Client: The target is small ribosomal subunit protein bS6 from Eubacteriales: MKKYEAMYVFYPETSEEARNKFLDRIKSVIEAQEGKVTNTDDWGLRKLAYQIKFKTEGYYFLMNFEAEEAVILELTRIARITDVLLRHMIVTDEDK

The starting design is an 86-residue minibinder: MSEEEKKKIAKEMIKEIKEEGRKYIKSKKLRKVFAEQFDDVETLEELLITLQFLYLYFAFVLGGDNKEMVEVLLRYYEIVAEILNQ

Predicted structure:
């Protein structure tokens, strides 16, 4: 088991229900492979402090978890095919 | 500026940003994940979104001393935003 950190950014118009459905799916995949979610940090809607003409908003959610490396491939696949995410990134805590 | 010219600028900026990443990001795995964030970026608008995301990650999530990379990301964000304001 390795320690991972995922940052997920949802479109700001995504409903709480749609966000929770995606996050429940992610948690289920982790737990099905005997992994464990160890921390969640819900940042909510965020704007950049420096803005000119274009503003990019998003709903930011941070998750720490333990999983086997193979789980990361499945999580990445799910994140790529969903229609609720602007961005995602998964890193190992060891690479920080 | 034409859309083709903007895409050419975005491509060149992505090359420059990745070079800064190789310079300031010490972890090989983090460098790879960082570079991969640009694989689906073609337009300046997409680049702006990606820069905002990475800035927030390096500034507020990643531990340790990230000052140089945070400054790089913010600088490129400002440049892209200025071009898009034209």
């Amino acid at each position: 088991m390795k320690k991972y950190e995922a940052m997920y950014v949802f479109y700001p118009e995504t409903s709480e229900e749609a966000r929770n459905k995606f996050l429940d799916r992610i948690k289920s995949v982790i737990e099905a492979q005997e992994g464990k979610v160890t921390n969640t940090d819900d940042w909510g809607l965020r704007k950049l402090a420096y803005q000119i003409k274009f503003k990019t908003e998003g709903y930011y959610f941070l998750m720490n978890f333990e999983a086997e490396e193979a789980v990361i491939l499945e999580l990445t696949r799910i994140a790529r095919i969903t229609d609720v995410l602007l961005r995602h990134m998964i890193v190992t805590d060891e690479d920080k | 500026m034409s859309e083709e010219e903007k895409k050419k600028i975005a491509k060149e900026m992505i090359k420059e940003i990745k070079e800064e990443g190789r310079k300031y990001i010490k972890s090989k795995k983090l460098r790879k994940v960082f570079a991969e964030q640009f694989d689906d970026v073609e337009t300046l608008e997409e680049l702006l979104i990606t820069l905002q995301f990475l800035y927030l990650y390096f500034a507020f999530v990643l531990g340790g001393d990230n000052k140089e990379m945070v400054e790089v990301l913010l600088r490129y964000y400002e440049i892209v935003a200025e071009i898009l304001n034209q």

How does it sit on the target?

Consultant: All the structures and effects on binding here are computed, so treat them as plausible estimates rather than measurements. The binder lays helix 3 across the target's strands. Its Phe53 and Tyr57 cover target Met7 and Met89, while its Phe60 and Val61 meet target Trp43. Helix 2 also reaches target Met89, and helix 4 rests against the target loop containing Leu48. Target Arg87 receives hydrogen bonds from binder Gln37 and a salt bridge from binder Asp40.

Client: What does Q37D do in helix 2?

Consultant: It is predicted to be harmful. Binder Gln37 hydrogen-bonds to target Arg87 and lies against Met89. Aspartate might seem a natural partner for arginine, but it is shorter, and its charge may suit the methionine poorly. That is only an inference, because the variant cannot be placed reliably on the target.

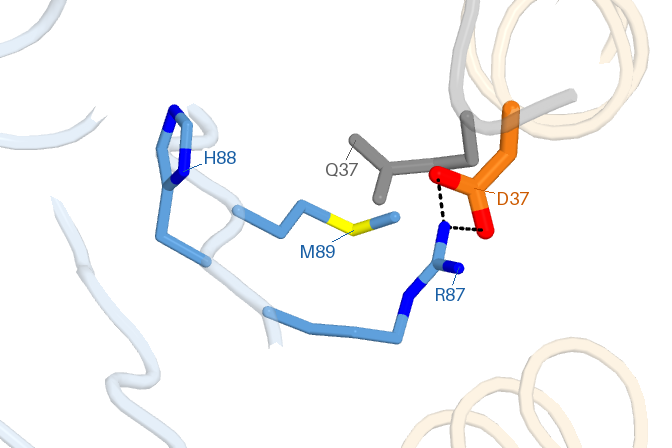
Q37D is shown with the old side chain gray, the new one orange, and target Arg87, His88 and Met89 blue. Only one of the repeated predictions is pictured each time, with dashes for its possible hydrogen bonds; the discussion ignores those that don't recur across predictions.

Client: And V33F, in the same helix?

Consultant: That variant is inferior by the score. Binder Val33 rests on target Met89, where a phenyl ring may be too bulky. The variant's binding arrangement is uncertain, so crowding remains a guess.

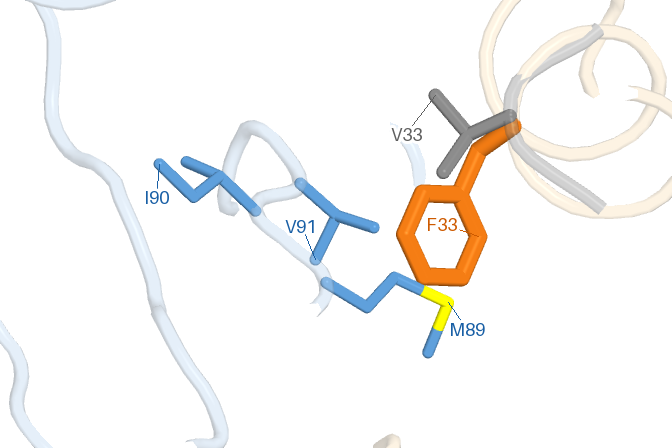
V33F is overlaid on the earlier design's pose, beside target Met89, Ile90 and Val91.

Client: How about Q52L in helix 3?

Consultant: The prediction is that it is harmful. Binder Gln52 touches target Leu48 and Thr56 and hydrogen-bonds to the latter's backbone. Leucine's side chain cannot make that bond, which may matter, though there is no dependable pose to inspect.

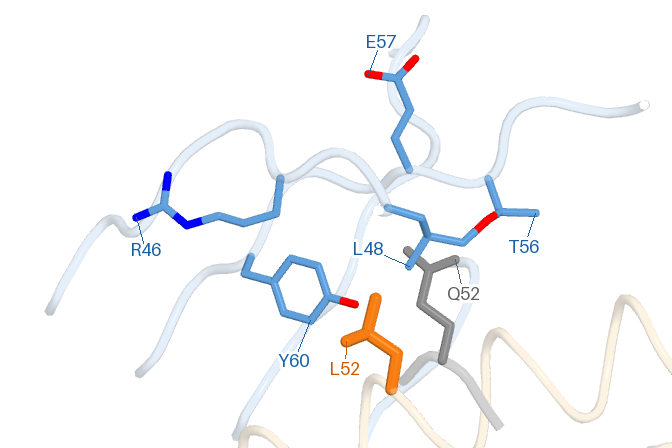
Q52L appears with target Arg46, Leu48, Thr56, Glu57 and Tyr60.

Client: What about D40R+L56W, pairing a loop mutation with one in helix 3?

Consultant: Together they are predicted to be harmless, but bring no gain and are not kept. Binder Arg40 gives up the salt bridge to target Arg87 and sits near the similarly charged target Arg80. Binder Trp56 retains leucine's contacts with target Leu48 and Tyr60, adding Trp43 and Arg46. Extra packing might offset poorer electrostatics, or neither mutation may matter much.

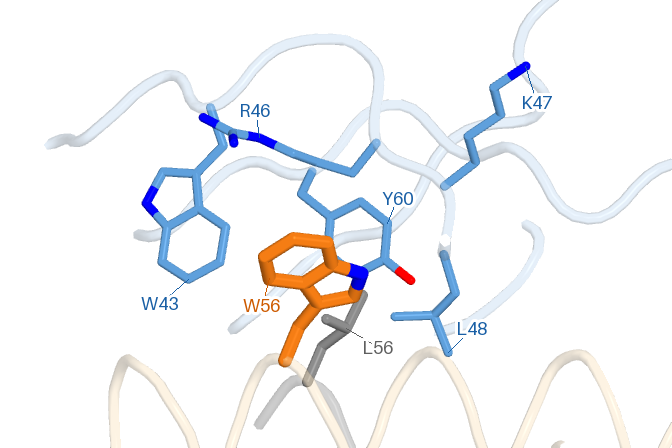
L56W is drawn among target Trp43, Arg46, Leu48 and Tyr60.

Client: What happens with T50R in helix 3?

Consultant: By the score, it is inferior. Binder Thr50 only grazes target Arg87, and a long, positive side chain could crowd or repel that residue. With no trustworthy placement for the variant, the cause stays open.

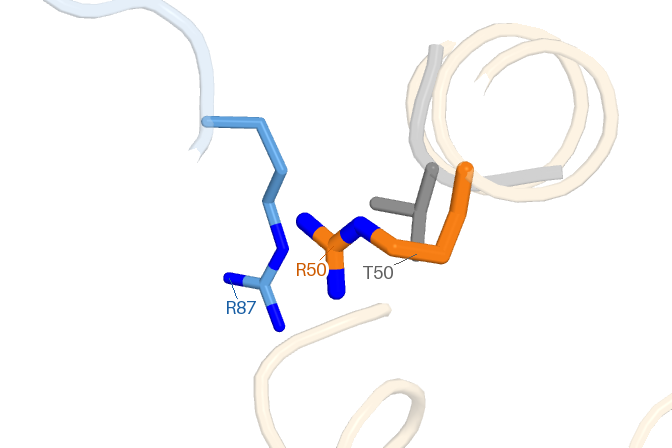
T50R is shown beside target Arg87.

Client: And N66Y, in the loop after helix 3?

Consultant: It is far superior by the score and becomes the parent sequence. Binder Asn66 has no consistent target contact, and Tyr66 merely brushes target Lys96. Elsewhere, binder Tyr57 gains packing against target Val91. The effect may be indirect, as these small changes hardly explain its size.

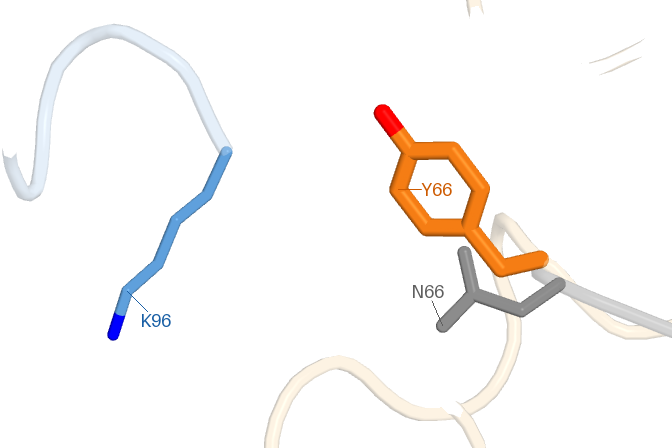
N66Y is shown with target Lys96.

Client: How does Q52L fare on this new parent sequence?

Consultant: Here it is predicted to be very harmful. In the parent sequence, binder Gln52 touches target Leu48 and hydrogen-bonds to Tyr60, whereas leucine only rests on Thr56. Target Arg87 also loses a hydrogen bond from binder Gln37 and its salt bridge with Asp40. Both backgrounds suggest that the glutamine's polar amide helps seat the helix.

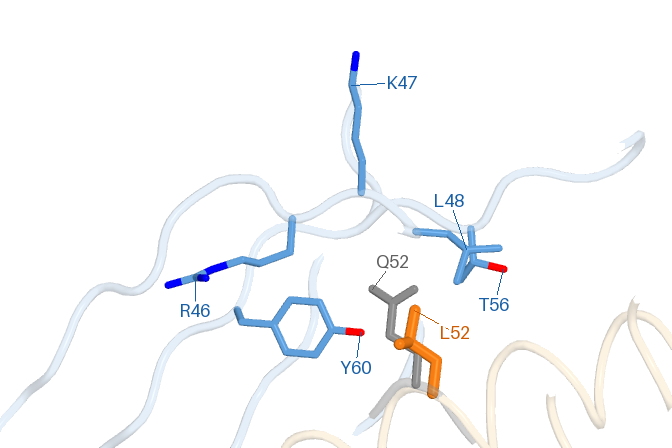
Q52L is drawn with target Arg46, Leu48, Thr56 and Tyr60.

Client: What of I49V+L62Q, toward opposite ends of helix 3?

Consultant: The pair is inferior by the score. Binder Val49 keeps isoleucine's contacts with target Leu86 and Arg87 but no longer reaches Thr56, while binder Gln62 meets target Lys96 as leucine does. Binder Ser27 and Tyr57 lose hydrogen bonds to target Asp95 and Glu5, respectively, and binder Leu30 leaves target Val91. Reduced hydrophobic bulk may loosen the fit, but neither mutation can be blamed alone.

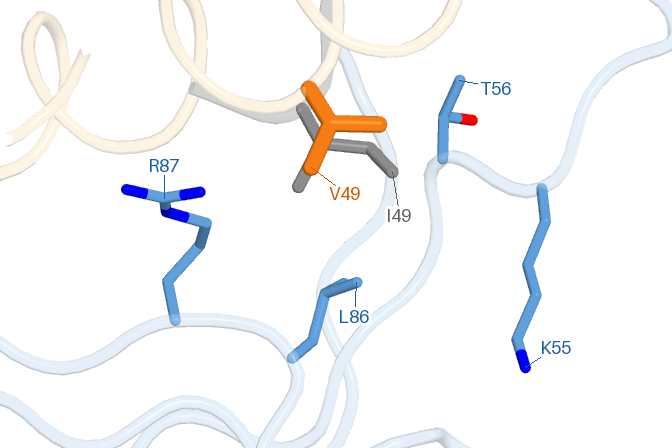
I49V appears with target Lys55, Thr56, Leu86 and Arg87.

Client: And D40L, in the loop before helix 3?

Consultant: It is about level by the score, so the parent sequence stays. Leucine makes no lasting target contact, and the salt bridge to target Arg87 disappears, along with a hydrogen bond to it from binder Gln37. As with the variant containing D40R, the bridge looks dispensable, perhaps because water competes for those charges.

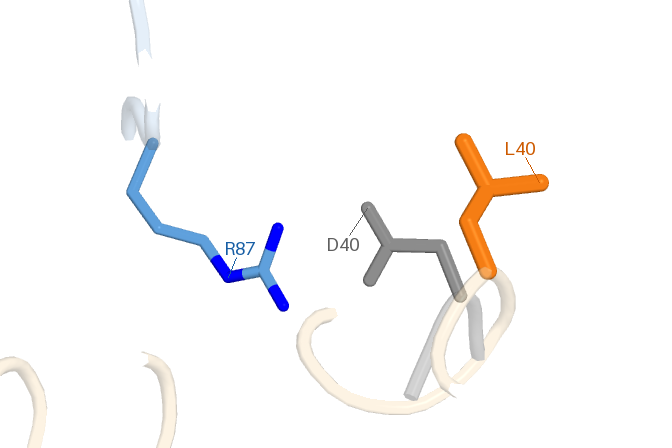
D40L is shown with target Arg87.

Client: What does L30R do in helix 2?

Consultant: It is predicted to be strongly harmful. Binder Leu30 lies against target Val91, while arginine instead hydrogen-bonds to the backbone of target Thr92. Despite some new packing elsewhere, binder Ser27 and Lys29 lose interactions with target Asp95, and the Asp40 salt bridge goes. A polar bond seems a poor substitute for hydrophobic contact here.

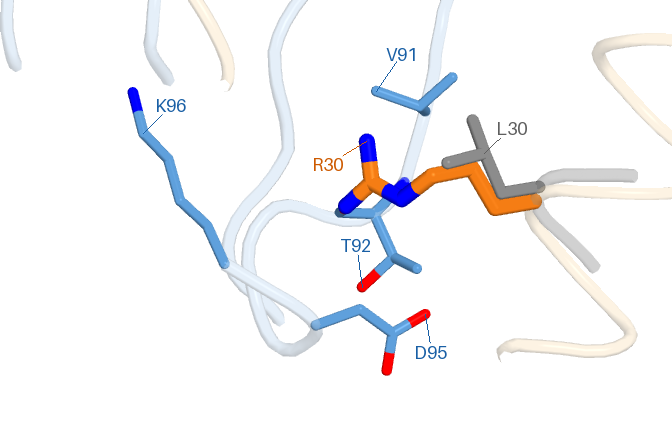
L30R is drawn near target Val91, Thr92, Asp95 and Lys96.

Client: How about N85R, at the end of helix 4?

Consultant: That is predicted to be harmless, with no advantage to carry forward. Binder Asn85 skims target Ile52 in the parent sequence, and arginine skims Tyr50 instead. Such a peripheral position probably tolerates either side chain.

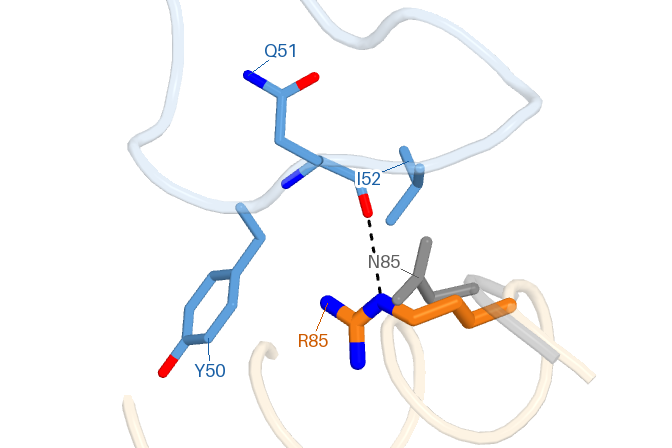
N85R appears beside target Tyr50, Gln51 and Ile52.

Client: And L56E, in the middle of helix 3?

Consultant: This mutation is predicted to be helpful and joins N66Y in the parent sequence. Binder Glu56 preserves leucine's contact with target Tyr60, while adding packing and a salt bridge with target Arg46. Glutamate's methylene groups can lie against a ring while its carboxylate pairs with arginine. Tryptophan also reaches Arg46 in D40R+L56W without a net gain, hinting that the charge is what helps.

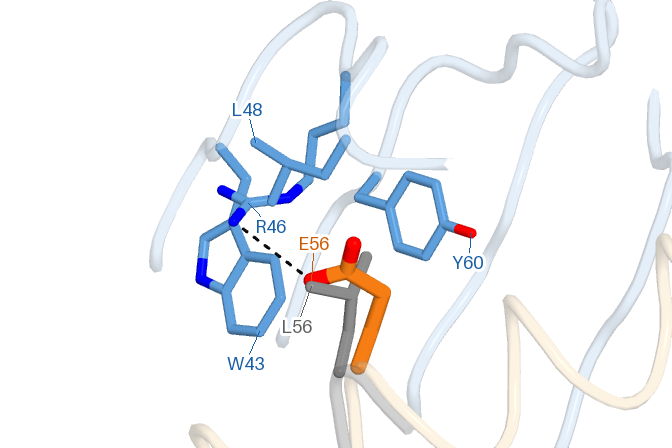
L56E is shown among target Trp43, Arg46, Leu48 and Tyr60.

Client: What about I49E, in the same helix?

Consultant: The variant is far inferior by the score. Binder Ile49 contacts target Thr56, Leu86 and Arg87. Glutamate forms a salt bridge with Arg87 but loses Leu86, and binder Asp40 loses its own bridge. Binder Leu54 and Tyr57 also part from target Met89 and Val91, respectively. The new charge pair probably cannot repay the lost hydrophobic packing and the cost of shielding a carboxylate from water.

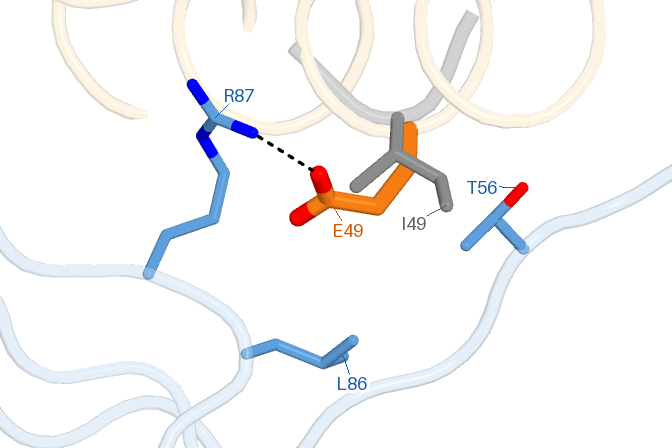
I49E is drawn with target Thr56, Leu86 and Arg87.

Client: And V61S, farther along helix 3?

Consultant: It is predicted to be harmful. Binder Val61 nestles against target Trp43 and Leu62. Serine keeps the tryptophan contact and hydrogen-bonds to target Glu5, but loses the leucine. This patch seems to prefer nonpolar bulk to an added hydrogen bond.

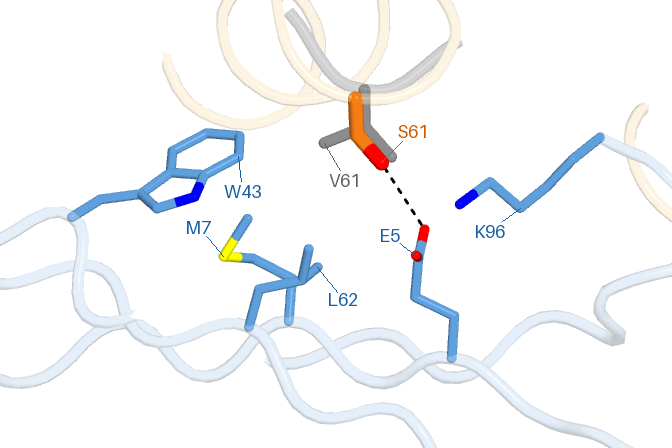
V61S appears with target Glu5, Met7, Trp43 and Leu62.

Client: How does L48A+A59K do, with both in the binder's helix 3?

Consultant: It is superior by the score, and both mutations enter the parent sequence. Binder Leu48 leans on target Ile52, whereas alanine just grazes Thr56. Neither alanine nor lysine at binder position 59 holds a target contact. Nearby, binder Ile49 gains target Phe54, binder Tyr55 gains target Leu48, and binder Gln52 hydrogen-bonds to the backbone of target Arg46. The helix may settle better against this region, though the credit belongs to the pair.

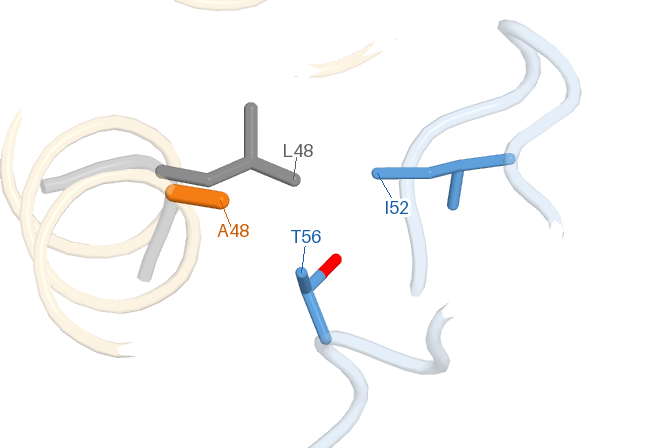
L48A is shown beside target Ile52 and Thr56.

Client: What does E78R do in helix 4?

Consultant: The score is essentially unchanged, and the mutation is left out. Binder Glu78 scarcely reaches target Tyr50, while arginine lies against it, joined by binder Tyr77. Extra contact at this edge apparently adds little.

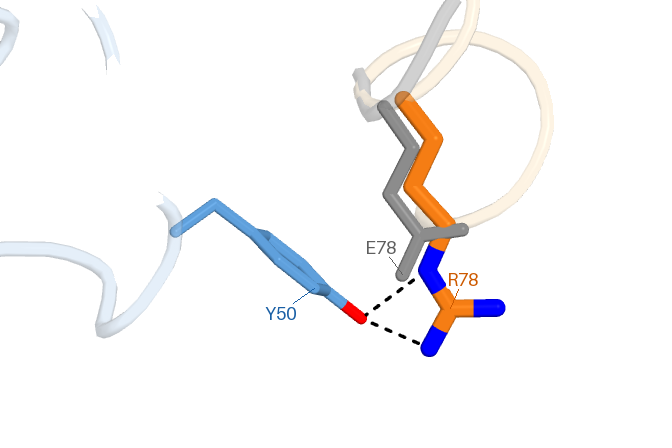
E78R is drawn with target Tyr50.

Client: Which design comes out best overall?

Consultant: The one carrying L48A+L56E+A59K+N66Y, which is far superior to the start by the score and has a confidently predicted interface: MSEEEKKKIAKEMIKEIKEEGRKYIKSKKLRKVFAEQFDDVETLEELAITLQFLYEYFKFVLGGDYKEMVEVLLRYYEIVAEILNQ

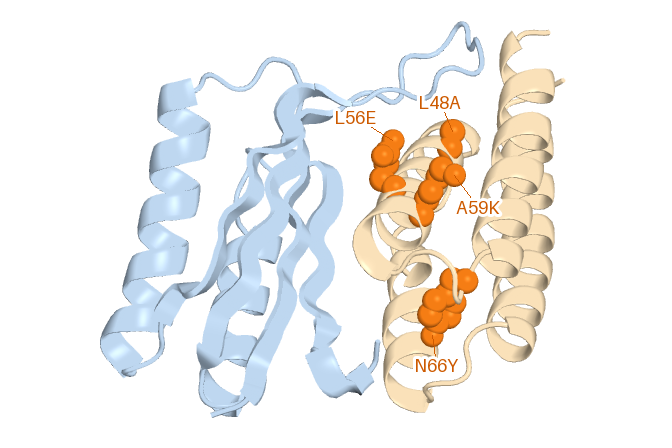
The whole complex shows the target in pale blue and the binder in pale orange, with the side chains of L48A+L56E+A59K+N66Y as orange spheres.

Client: So what does this target want from a binder?

Consultant: The predictions favor a hydrophobic face over the target's strands: binder Leu30 on target Val91, a compact Val33 on Met89, Ile49 on Leu86, and Val61 on Trp43 and Leu62. The aromatic binder residues Phe53, Tyr57 and Phe60 fill out that face, although no variant tests them.

Around it, they favor particular polar side chains: glutamine at binder position 37 for target Arg87, glutamine at 52 for hydrogen bonds around target Thr56, and glutamate at 56 for target Arg46. They also favor binder Tyr66, and Ala48 together with Lys59, apparently for indirect reasons. Binder positions 40, 78 and 85 look tolerant.

They argue against charged or polar replacements at binder positions 30, 49 and 61, a large ring at 33, aspartate at 37, arginine at 50 and leucine at 52. In these models, a new salt bridge or hydrogen bond pays when the existing packing survives, and does not make up for losing it.